# Reshaping a minibinder against bacterial ribonuclease H

A tryptophan on one of the target's helices was the most distinctive residue of this site on bacterial ribonuclease H, the enzyme that cleaves the RNA strand of RNA-DNA hybrids. The site also took in further aromatic rings, several lysines and a polar patch rich in asparagine. The binder was a helical miniprotein of 87 residues.

Target sequence: MKKISLFCDGSSLGNPGSGGYCAILRFGSTERIVSGGMANATNNQMELLAVIEGLAALKEPCDVTLISDSSYVIKGINEWLDGWKRKNFAKVKNPEMWQRYLDVSKIHKVHGIWVRGHDGHAENEMCDKIAKEEATKIKLMES

Starting binder: MKFTKREIEFLADLVIEFILDQLSEDSLKELEILESFDKEKVIEIFEKRLSKVENKEEINEAFEEMYNADDEETGIKAFKKFLKLIE

Backbone model:
Amino acid sequence: MKKISLFCDGSSLGNPGSGGYCAILRFGSTERIVSGGMANATNNQMELLAVIEGLAALKEPCDVTLISDSSYVIKGINEWLDGWKRKNFAKVKNPEMWQRYLDVSKIHKVHGIWVRGHDGHAENEMCDKIAKEEATKIKLMES
Amino acid sequence: MKFTKREIEFLADLVIEFILDQLSEDSLKELEILESFDKEKVIEIFEKRLSKVENKEEINEAFEEMYNADDEETGIKAFKKFLKLIE
């Protein structure tokens, strides 16, 4: 399996509000950026969507190290998801998005690593900037 | 089982994210929560209080309830449960 680093960040202007996300996929010296926006989104939704869209861009099974400053996303992936699956996502927030996470991740090996936000990680800072740019585009379209 | 330093930092971030993302300004004022957070001070408080917690599962369940709450009132109730567990 290819070993991929996946750097993610999401942002919303308001919560809920105009949302943006960014994922950077890295394999060796090669990088790919995936980004987009969504109206009426929460910050946690954009953090999770960054992961979903980043994984969806992979064309073959990969060994993925996810790097995110979202404790929600990391806690969900690393600890809560197995329990949520057993109860068929009963009383779980964002159940459709977590189900989509399962769909895009099932062929991959995914382990999440949490990093502190704004702690000098260049890729996460780039993701933050791009996510905010995407959110701003959504806000301008709605006004 | 004792929380590591990194686990305490993670949980501090998780609480701060919850407060800033899930609670309205009106709720923050009613709870007398300061809008400015010194993250290092939250970590210091958690280091002291979480070192005495014996049941990590109760902490995890409280956070899960906070983040899966259907409305703000339910989320605040779960947050108060967390505060009680670490007092």
């Amino acid at each position: 399996m290819k070993k991929i680093s996946l750097f993610c960040d999401g942002s919303s202007l308001g919560n809920p509000g105009s949302g943006g996300y960014c994922a950077i996929l890295r394999f060796g010296s090669t990088e790919r950026i995936v980004s987009g926006g969504m109206a009426n989104a929460t910050n946690n939704q954009m953090e999770l969507l960054a992961v979903i869209e980043g994984l969806a861009a992979l064309k073959e099974p990969c060994d993925v190290t996810l790097i995110s400053d979202s404790s929600y996303v990391i806690k969900g992936i690393n600890e809560w998801l197995d329990g949520w699956k057993r109860k068929n996502f009963a009383k779980v927030k964002n159940p459709e998005m977590w189900q989509r996470y399962l769909d895009v991740s099932k062929i991959h090996k995914v382990h999440g690593i949490w990093v502190r936000g704004h702690d000098g990680h260049a890729e996460n800072e780039m993701c933050d900037k791009i996510a905010k740019e995407e959110a701003t585009k959504i806000k301008l379209m709605e006004s | 089982m004792k929380f590591t330093k990194r686990e305490i930092e993670f949980l501090a971030d998780l609480v701060i994210e919850f407060i800033l993302d899930q609670l309205s300004e009106d709720s923050l004022k009613e709870l007398e929560i300061l809008e400015s957070f010194d993250k290092e001070k939250v970590i210091e408080i958690f280091e002291k209080r979480l070192s005495k917690v014996e049941n990590k599962e109760e902490i995890n369940e409280a956070f899960e309830e906070m983040y899966n709450a259907d409305d703000e009132e339910t989320g605040i109730k779960a947050f108060k449960k967390f505060l009680k567990l670490i007092e």

All structures and effects on binding described here were computed rather than measured, so they are best read as informed guesses.

In the starting model, binder helix 1 laid Phe10 against the target's Ser71, Ile74, Lys75 and Trp114, then ran on toward target Asn15. Binder helix 4 gathered Asn60, Phe63, Glu64 and Tyr67 around that helical tryptophan, Trp80. Each design was made from the current lead, the best binder up to that point, and compared with it.

## 1. Glu35 to Asp

Changing binder Glu35 to Asp gave a design that ranked better and became the current lead. Neither side chain made a lasting contact with the target from this loop. Elsewhere, binder Arg6 settled against target Trp114, and the backbone of binder Leu14 gained a hydrogen bond to target Ser71. The contacts did not explain how a shorter acid in the loop might bring that about.

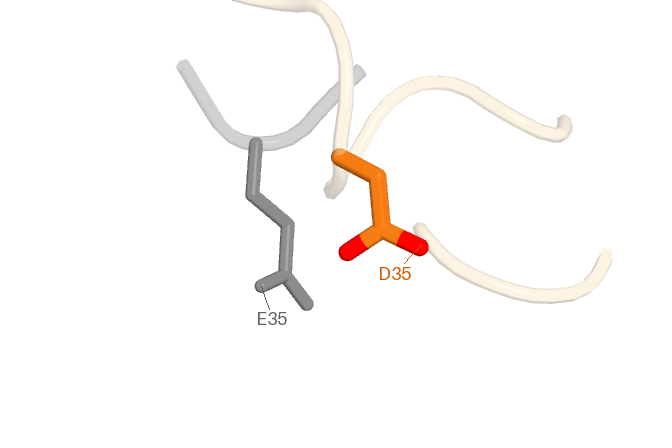
Binder Glu35 to Asp, with the old side chain in gray and the new in orange; target residues, blue in close-ups, are too distant to be drawn here. Each close-up shows one of several predicted models, with close polar atoms joined by dashes; the description keeps to bonds found in a majority of the models.

## 2. Asp13 to Leu, Phe63 to Leu and Asn68 to Met

The next design combined Asp13 to Leu, Phe63 to Leu and Asn68 to Met, and was predicted to bind more weakly. On helix 1, Leu13 still touched target Trp114 but could not reproduce the aspartate's hydrogen bonding to Ser71. On helix 4, Leu63 only grazed target Trp80, while Met68 gave up target Val92 and a hydrogen bond to the Lys93 backbone to lie against Trp84 and Lys91. Lost polar contacts may have been the cost, but no single change could be blamed, and none was kept.

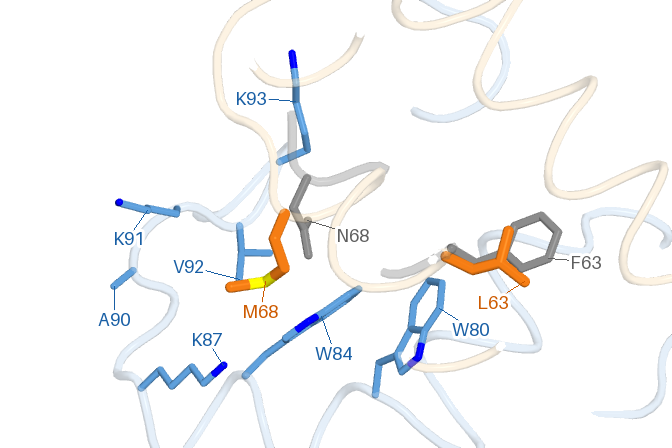
Binder Asn68 to Met and Phe63 to Leu, with target residues including Trp80, Trp84, Lys91, Val92 and Lys93.

## 3. Asn60 to Asp

Asn60 to Asp, on binder helix 4, was expected to enhance affinity and was carried forward. The asparagine had hydrogen bonded to target Lys75 and Trp80. Aspartate, nearly the same shape but charged, kept the bond to Trp80 and formed a salt bridge with Lys75. That pairing presumably outweighed both the nearby negative charge of target Glu79 and some contacts lost along helix 1.

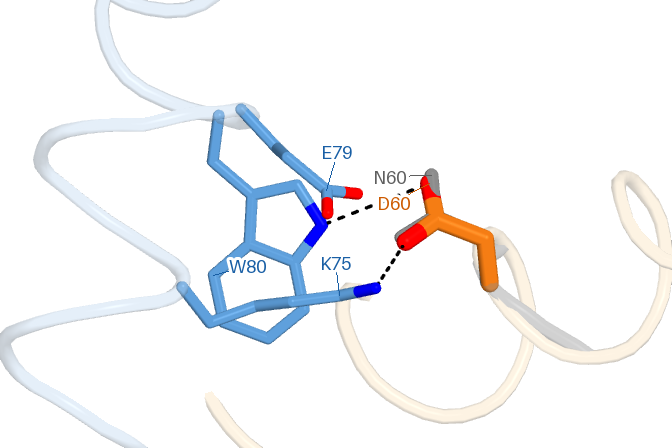
Binder Asn60 to Asp, beside target Lys75, Glu79 and Trp80.

## 4. Arg6 to Trp, Leu14 to Tyr and Glu64 to Asp

With Arg6 to Trp, Leu14 to Tyr and Glu64 to Asp, the binder ranked far worse, and the current lead stood. On helix 1, Arg6 had hydrogen bonded to the backbone of target Trp114, and Leu14 had rested against Ser71 and Lys75. On helix 4, Glu64 had reached target Trp80 and Trp84. The altered binder could not be placed reliably, so its contacts were unknown. Crowding by the new rings and the shorter reach of aspartate were both possible causes.

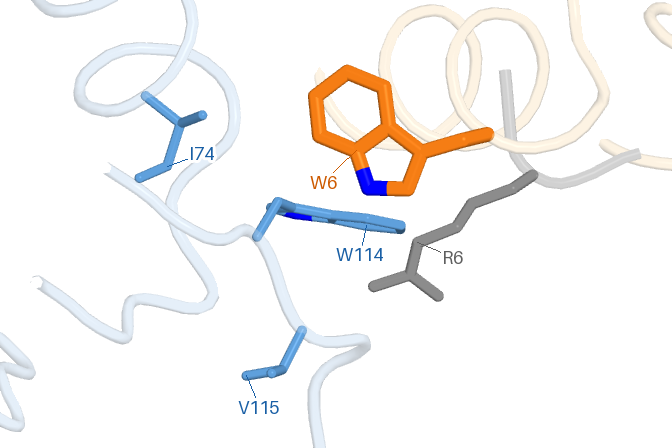
Binder Arg6 to Trp, laid onto the earlier design's pose, with target Ile74, Trp114 and Val115.

## 5. Leu14 to Glu

The predicted effect of Leu14 to Glu alone was strongly negative, and the change was dropped. The leucine had fitted against target Ser71 and Lys75, whereas the glutamate design yielded no trustworthy complex. An acid beside a lysine can look attractive, but a carboxylate is costly to strip of water, and this position probably needed a nonpolar side chain.

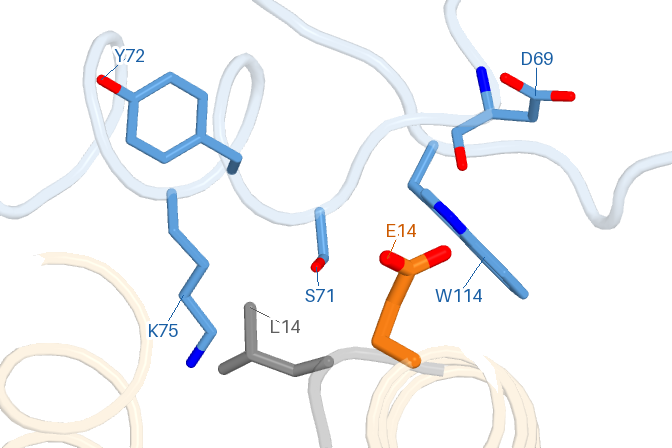
Binder Leu14 to Glu, with target Asp69, Ser71, Tyr72, Lys75 and Trp114.

## 6. Asp21 to Glu

Lengthening binder Asp21 to Glu left the ranking about the same, so the current lead stayed. From helix 1, the aspartate had hydrogen bonded to target Asn15 and Asn44. Glutamate reached further across this polar patch, bonding to Thr42 and the backbone of Asn43 and Asn44, while its own backbone held Asn15. The wider network brought no predicted gain, perhaps because exposed hydrogen bonds largely replace ones made with water.

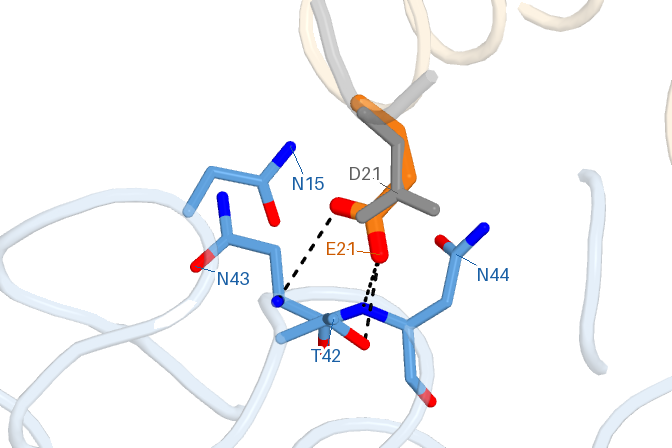
Binder Asp21 to Glu, among target Asn15, Thr42, Asn43 and Asn44.

## 7. Leu20 to Glu

Leu20 to Glu was essentially neutral for predicted binding and was not adopted. This helix 1 leucine had only brushed target Asn15. The glutamate bonded to Asn15 through its backbone, and binder Leu14 slipped away from target Lys75. Unlike position 14, position 20 lay at the rim, where a charge could presumably stay in water.

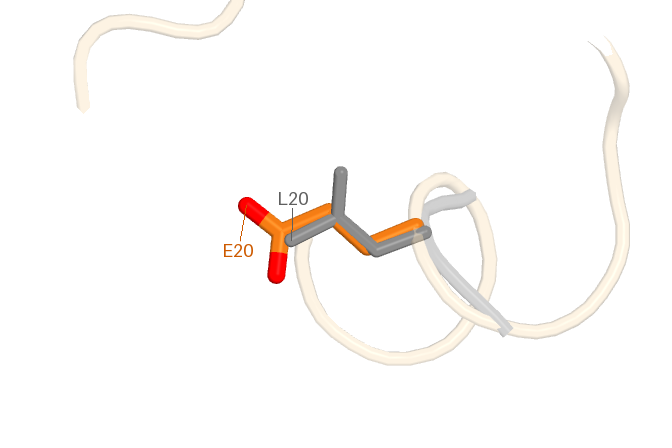
Binder Leu20 to Glu, with no target residue near enough to be drawn.

## 8. Phe10 to Trp, Asp21 to Asn and Asn68 to Val

A design carrying Phe10 to Trp, Asp21 to Asn and Asn68 to Val was predicted to bind far more weakly and was set aside. No dependable binding arrangement emerged. Tryptophan may have been too large for the phenylalanine's place among target Ser71, Ile74, Lys75 and Trp114. However, the binder also lost its charge beside target Asn44 and the amide that had bonded to the Lys93 backbone, so the cause remained open.

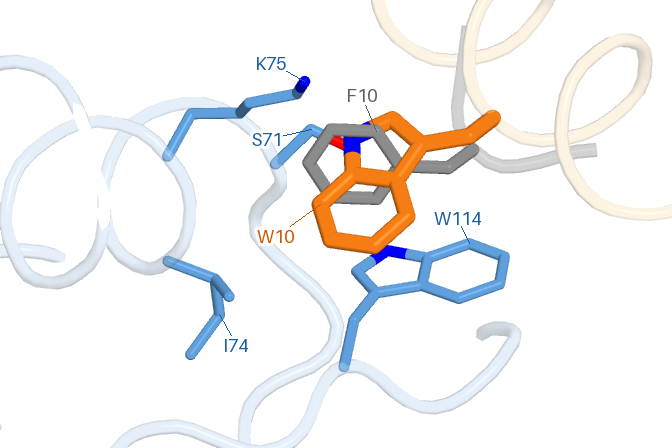
Binder Phe10 to Trp, with target Ser71, Ile74, Lys75 and Trp114.

## 9. Asp13 to Gly, Asp21 to Glu and Asp71 to Asn

Together, the binder changes Asp13 to Gly, Asp21 to Glu and Asp71 to Asn had a positive predicted effect, and all passed into the current lead. Gly13 surrendered the hydrogen bond to target Ser71 and the contact with Trp114. Glu21 bonded to target Thr42, Asn44 and Asn94 in place of Asn15 and Asn44, while binder position 71, in a loop, had no stable partner before or after.

Target Ser71 now met the backbone of binder Phe10 and lay against Glu17, so removing a side chain may have let helix 1 sit closer. Yet hydrogen bonds were lost too, including those from helix 4 to target Trp80 and Trp84. Glu21 alone had been neutral, which pointed to the other changes or to the combination.

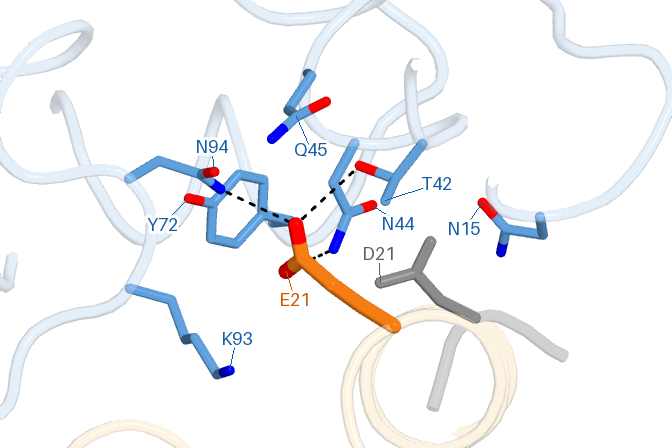
Binder Asp21 to Glu, with target residues including Asn15, Thr42, Asn44, Lys93 and Asn94.

## 10. Phe10 to Asn, Glu17 to Ser and Asp70 to Trp

Phe10 to Asn, Glu17 to Ser and Asp70 to Trp were jointly expected to reduce affinity sharply, and were discarded. The modelled complex was too uncertain to read. Asparagine could hardly have replaced the broad ring against target Ile74 and Trp114, and serine was probably too short to reach the backbone of target Ser71 and Tyr72 as Glu17 had. Binder Asp70, in a loop, had touched target Lys91. Any of these changes could have contributed.

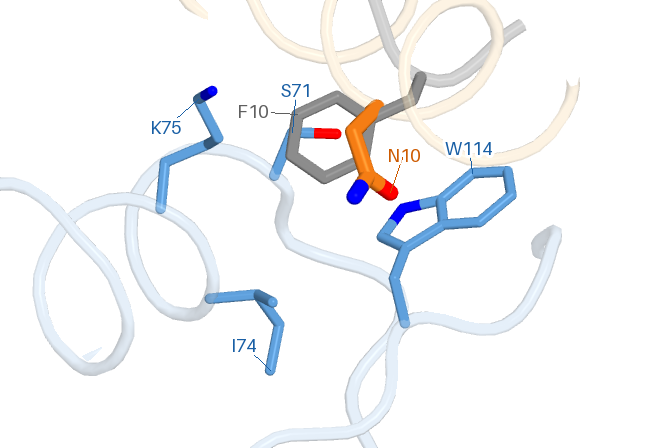
Binder Phe10 to Asn, with target Ser71, Ile74, Lys75 and Trp114.

## 11. Tyr67 to Gln

On its own, Tyr67 to Gln ranked far worse, leaving the current lead in place. From helix 4, glutamine touched the same target rings as tyrosine, Tyr72 and Trp80, though it had less surface to offer. Nearby, target Trp84 switched its hydrogen bond from binder Asn68 to Glu64, and binder Gln22 and Asp70 lost touch with target Lys93 and Lys91, respectively. These modest shifts did not readily explain so large a drop.

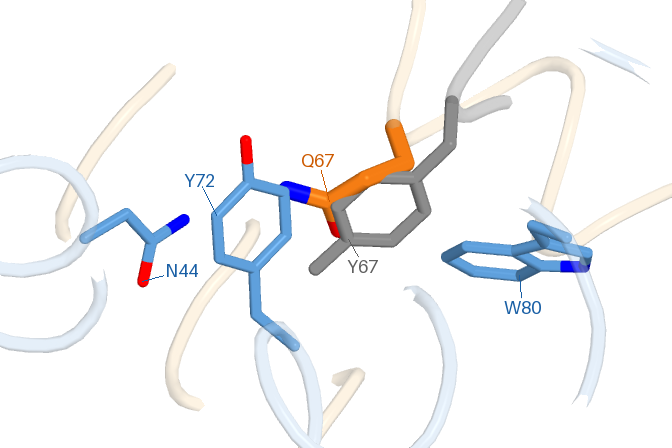
Binder Tyr67 to Gln, with target Asn44, Tyr72 and Trp80.

## 12. Glu21 to His, Glu64 to Thr and Tyr67 to Met

Much weaker binding was predicted for the combination of Glu21 to His, Glu64 to Thr and Tyr67 to Met, which went no further. The binder found no convincing position on the target. It had lost the acid that bonded to target Thr42, Asn44 and Asn94, and side chains lying against Trp80 had been replaced. Threonine also tends to suit helices poorly, but these effects could not be separated.

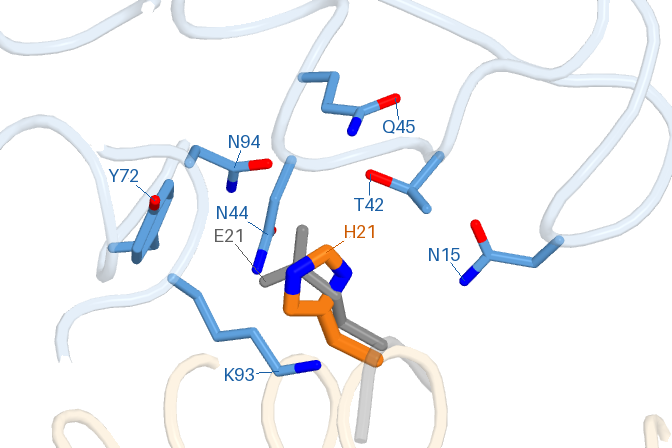
Binder Glu21 to His, laid onto the earlier design's pose, with target residues including Thr42, Asn44, Lys93 and Asn94.

## 13. Leu20 to Pro

Leu20 to Pro had a large negative predicted effect and was rejected. Proline still touched target Asn15, but the backbone hydrogen bond to it disappeared, as did the contact between binder Asp70 and target Lys91. Since glutamate had been tolerated here, the likely trouble was in the main chain: proline lacks an amide hydrogen and could have distorted helix 1.

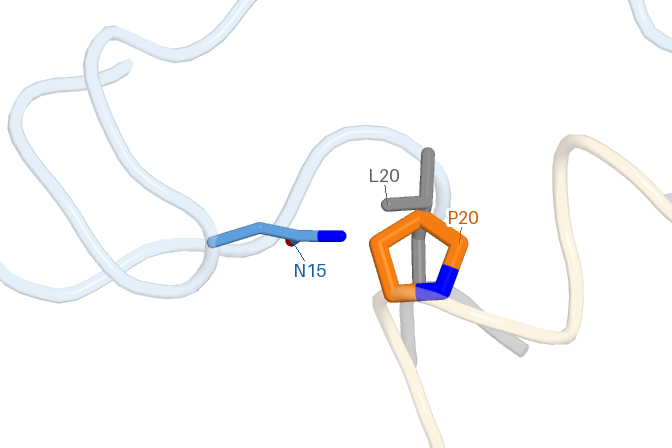
Binder Leu20 to Pro, beside target Asn15.

## 14. Leu20 to Glu, Phe63 to Leu and Tyr67 to Gln

Bringing together Leu20 to Glu, Phe63 to Leu and Tyr67 to Gln gave a design predicted to bind more tightly, and it became the current lead. Glu20 only skimmed target Asn15 and Asn43. Leu63 and Gln67 both lay against target Trp80, and position 67 let go of Tyr72, which binder Leu14 now touched. Binder Asp60 regained its hydrogen bond to Trp80, and Glu21 traded some of its hold on target Thr42 and Asn44 for a salt bridge with Lys93.

Singly, Glu20 had been neutral and Gln67 strongly unfavorable, and Leu63 had appeared in a design that ranked worse. Shrinking both aromatic side chains at once may have allowed a fit around Trp80 that shrinking only the tyrosine did not.

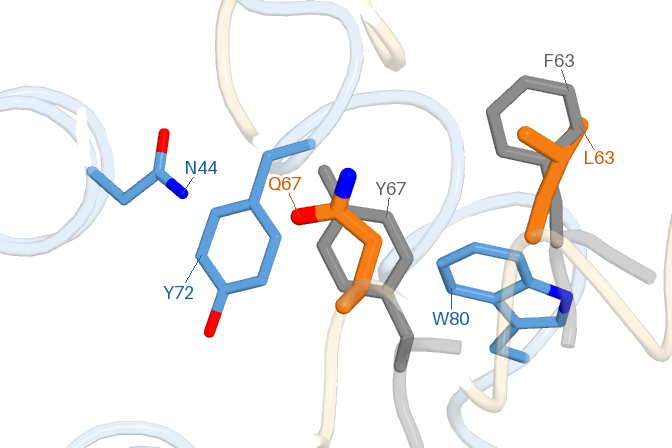
Binder Tyr67 to Gln and Phe63 to Leu, with target Asn44, Tyr72 and Trp80.

## 15. Leu63 to Phe

Returning binder Leu63 to Phe ranked worse, so leucine stayed. Either side chain contacted target Trp80, but with phenylalanine, binder Asp60 no longer rested against that ring, and Glu21 left its salt bridge with target Lys93 for its earlier contacts at Thr42 and Asn44. This isolated a predicted benefit of leucine alongside Glu20 and Gln67, possibly through the way it seated the whole binder.

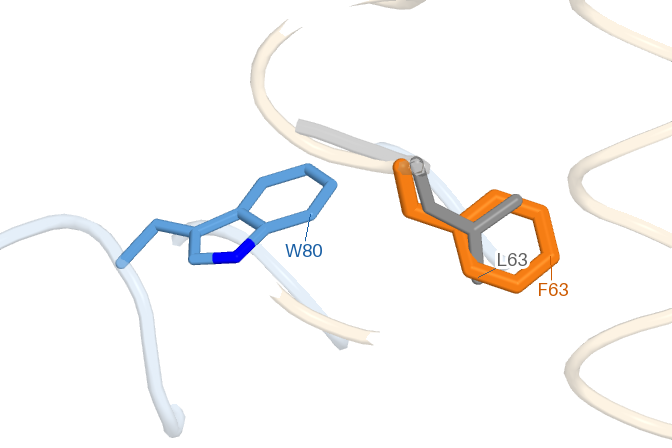
Binder Leu63 to Phe, beside target Trp80.

## 16. Leu14 to Glu

Leu14 to Glu, made in this newer background, was expected to reduce affinity greatly and was not retained. By now the leucine nestled against target Ser71, Tyr72 and Trp80, and with glutamate the binder again could not be placed with any certainty. The same result in different backgrounds strengthened the inference that an acid did not suit this sheltered spot.

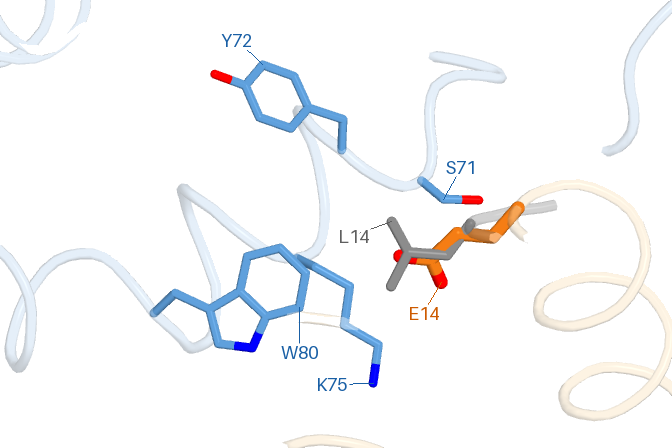
Binder Leu14 to Glu, with target Ser71, Tyr72, Lys75 and Trp80.

## The final binder and what the predictions favored

Design 14 was the best overall, ranking far better than the start, with a confidently predicted interface. It carried Asp13 to Gly, Leu20 to Glu, Asp21 to Glu, Glu35 to Asp, Asn60 to Asp, Phe63 to Leu, Tyr67 to Gln and Asp71 to Asn.

Final binder: MKFTKREIEFLAGLVIEFIEEQLSEDSLKELEILDSFDKEKVIEIFEKRLSKVENKEEIDEALEEMQNADNEETGIKAFKKFLKLIE

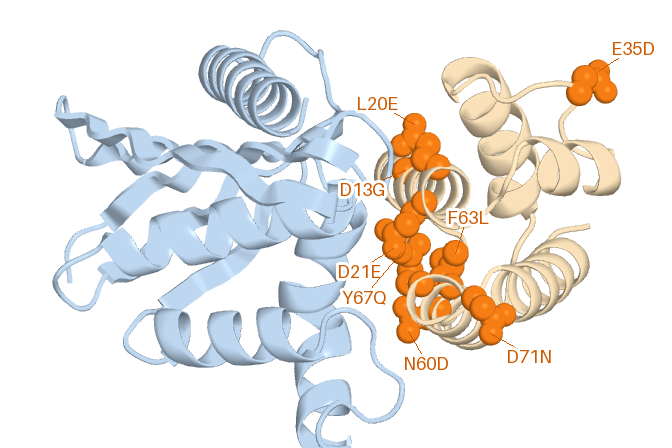
The whole final complex, with the target in pale blue, the binder in pale orange and side chains that differ from the start as orange spheres.

On binder helix 1, the predictions favored a nonpolar center with polar flanks. Leu14, against target Ser71, Tyr72 and Trp80, had the most direct support. Phe10 covered target Ile74 and Trp114, while Arg6 and Glu17 bonded to the target's backbone, although these were only ever changed in combinations. An acid at position 21 suited the patch around target Asn44 and Lys93, and position 13 could do without a side chain.

On helix 4, the predictions favored Asp60 beside target Lys75, and Leu63 with Gln67 against target Trp80. Binder Glu64 and Asn68 supplied hydrogen bonds to target Trp84 and the Lys93 backbone, though neither was tested alone. The clearest things to avoid were an acid at position 14, proline at position 20, and glutamine at position 67 while position 63 remained phenylalanine. The side chains around Trp80 were best chosen as a set.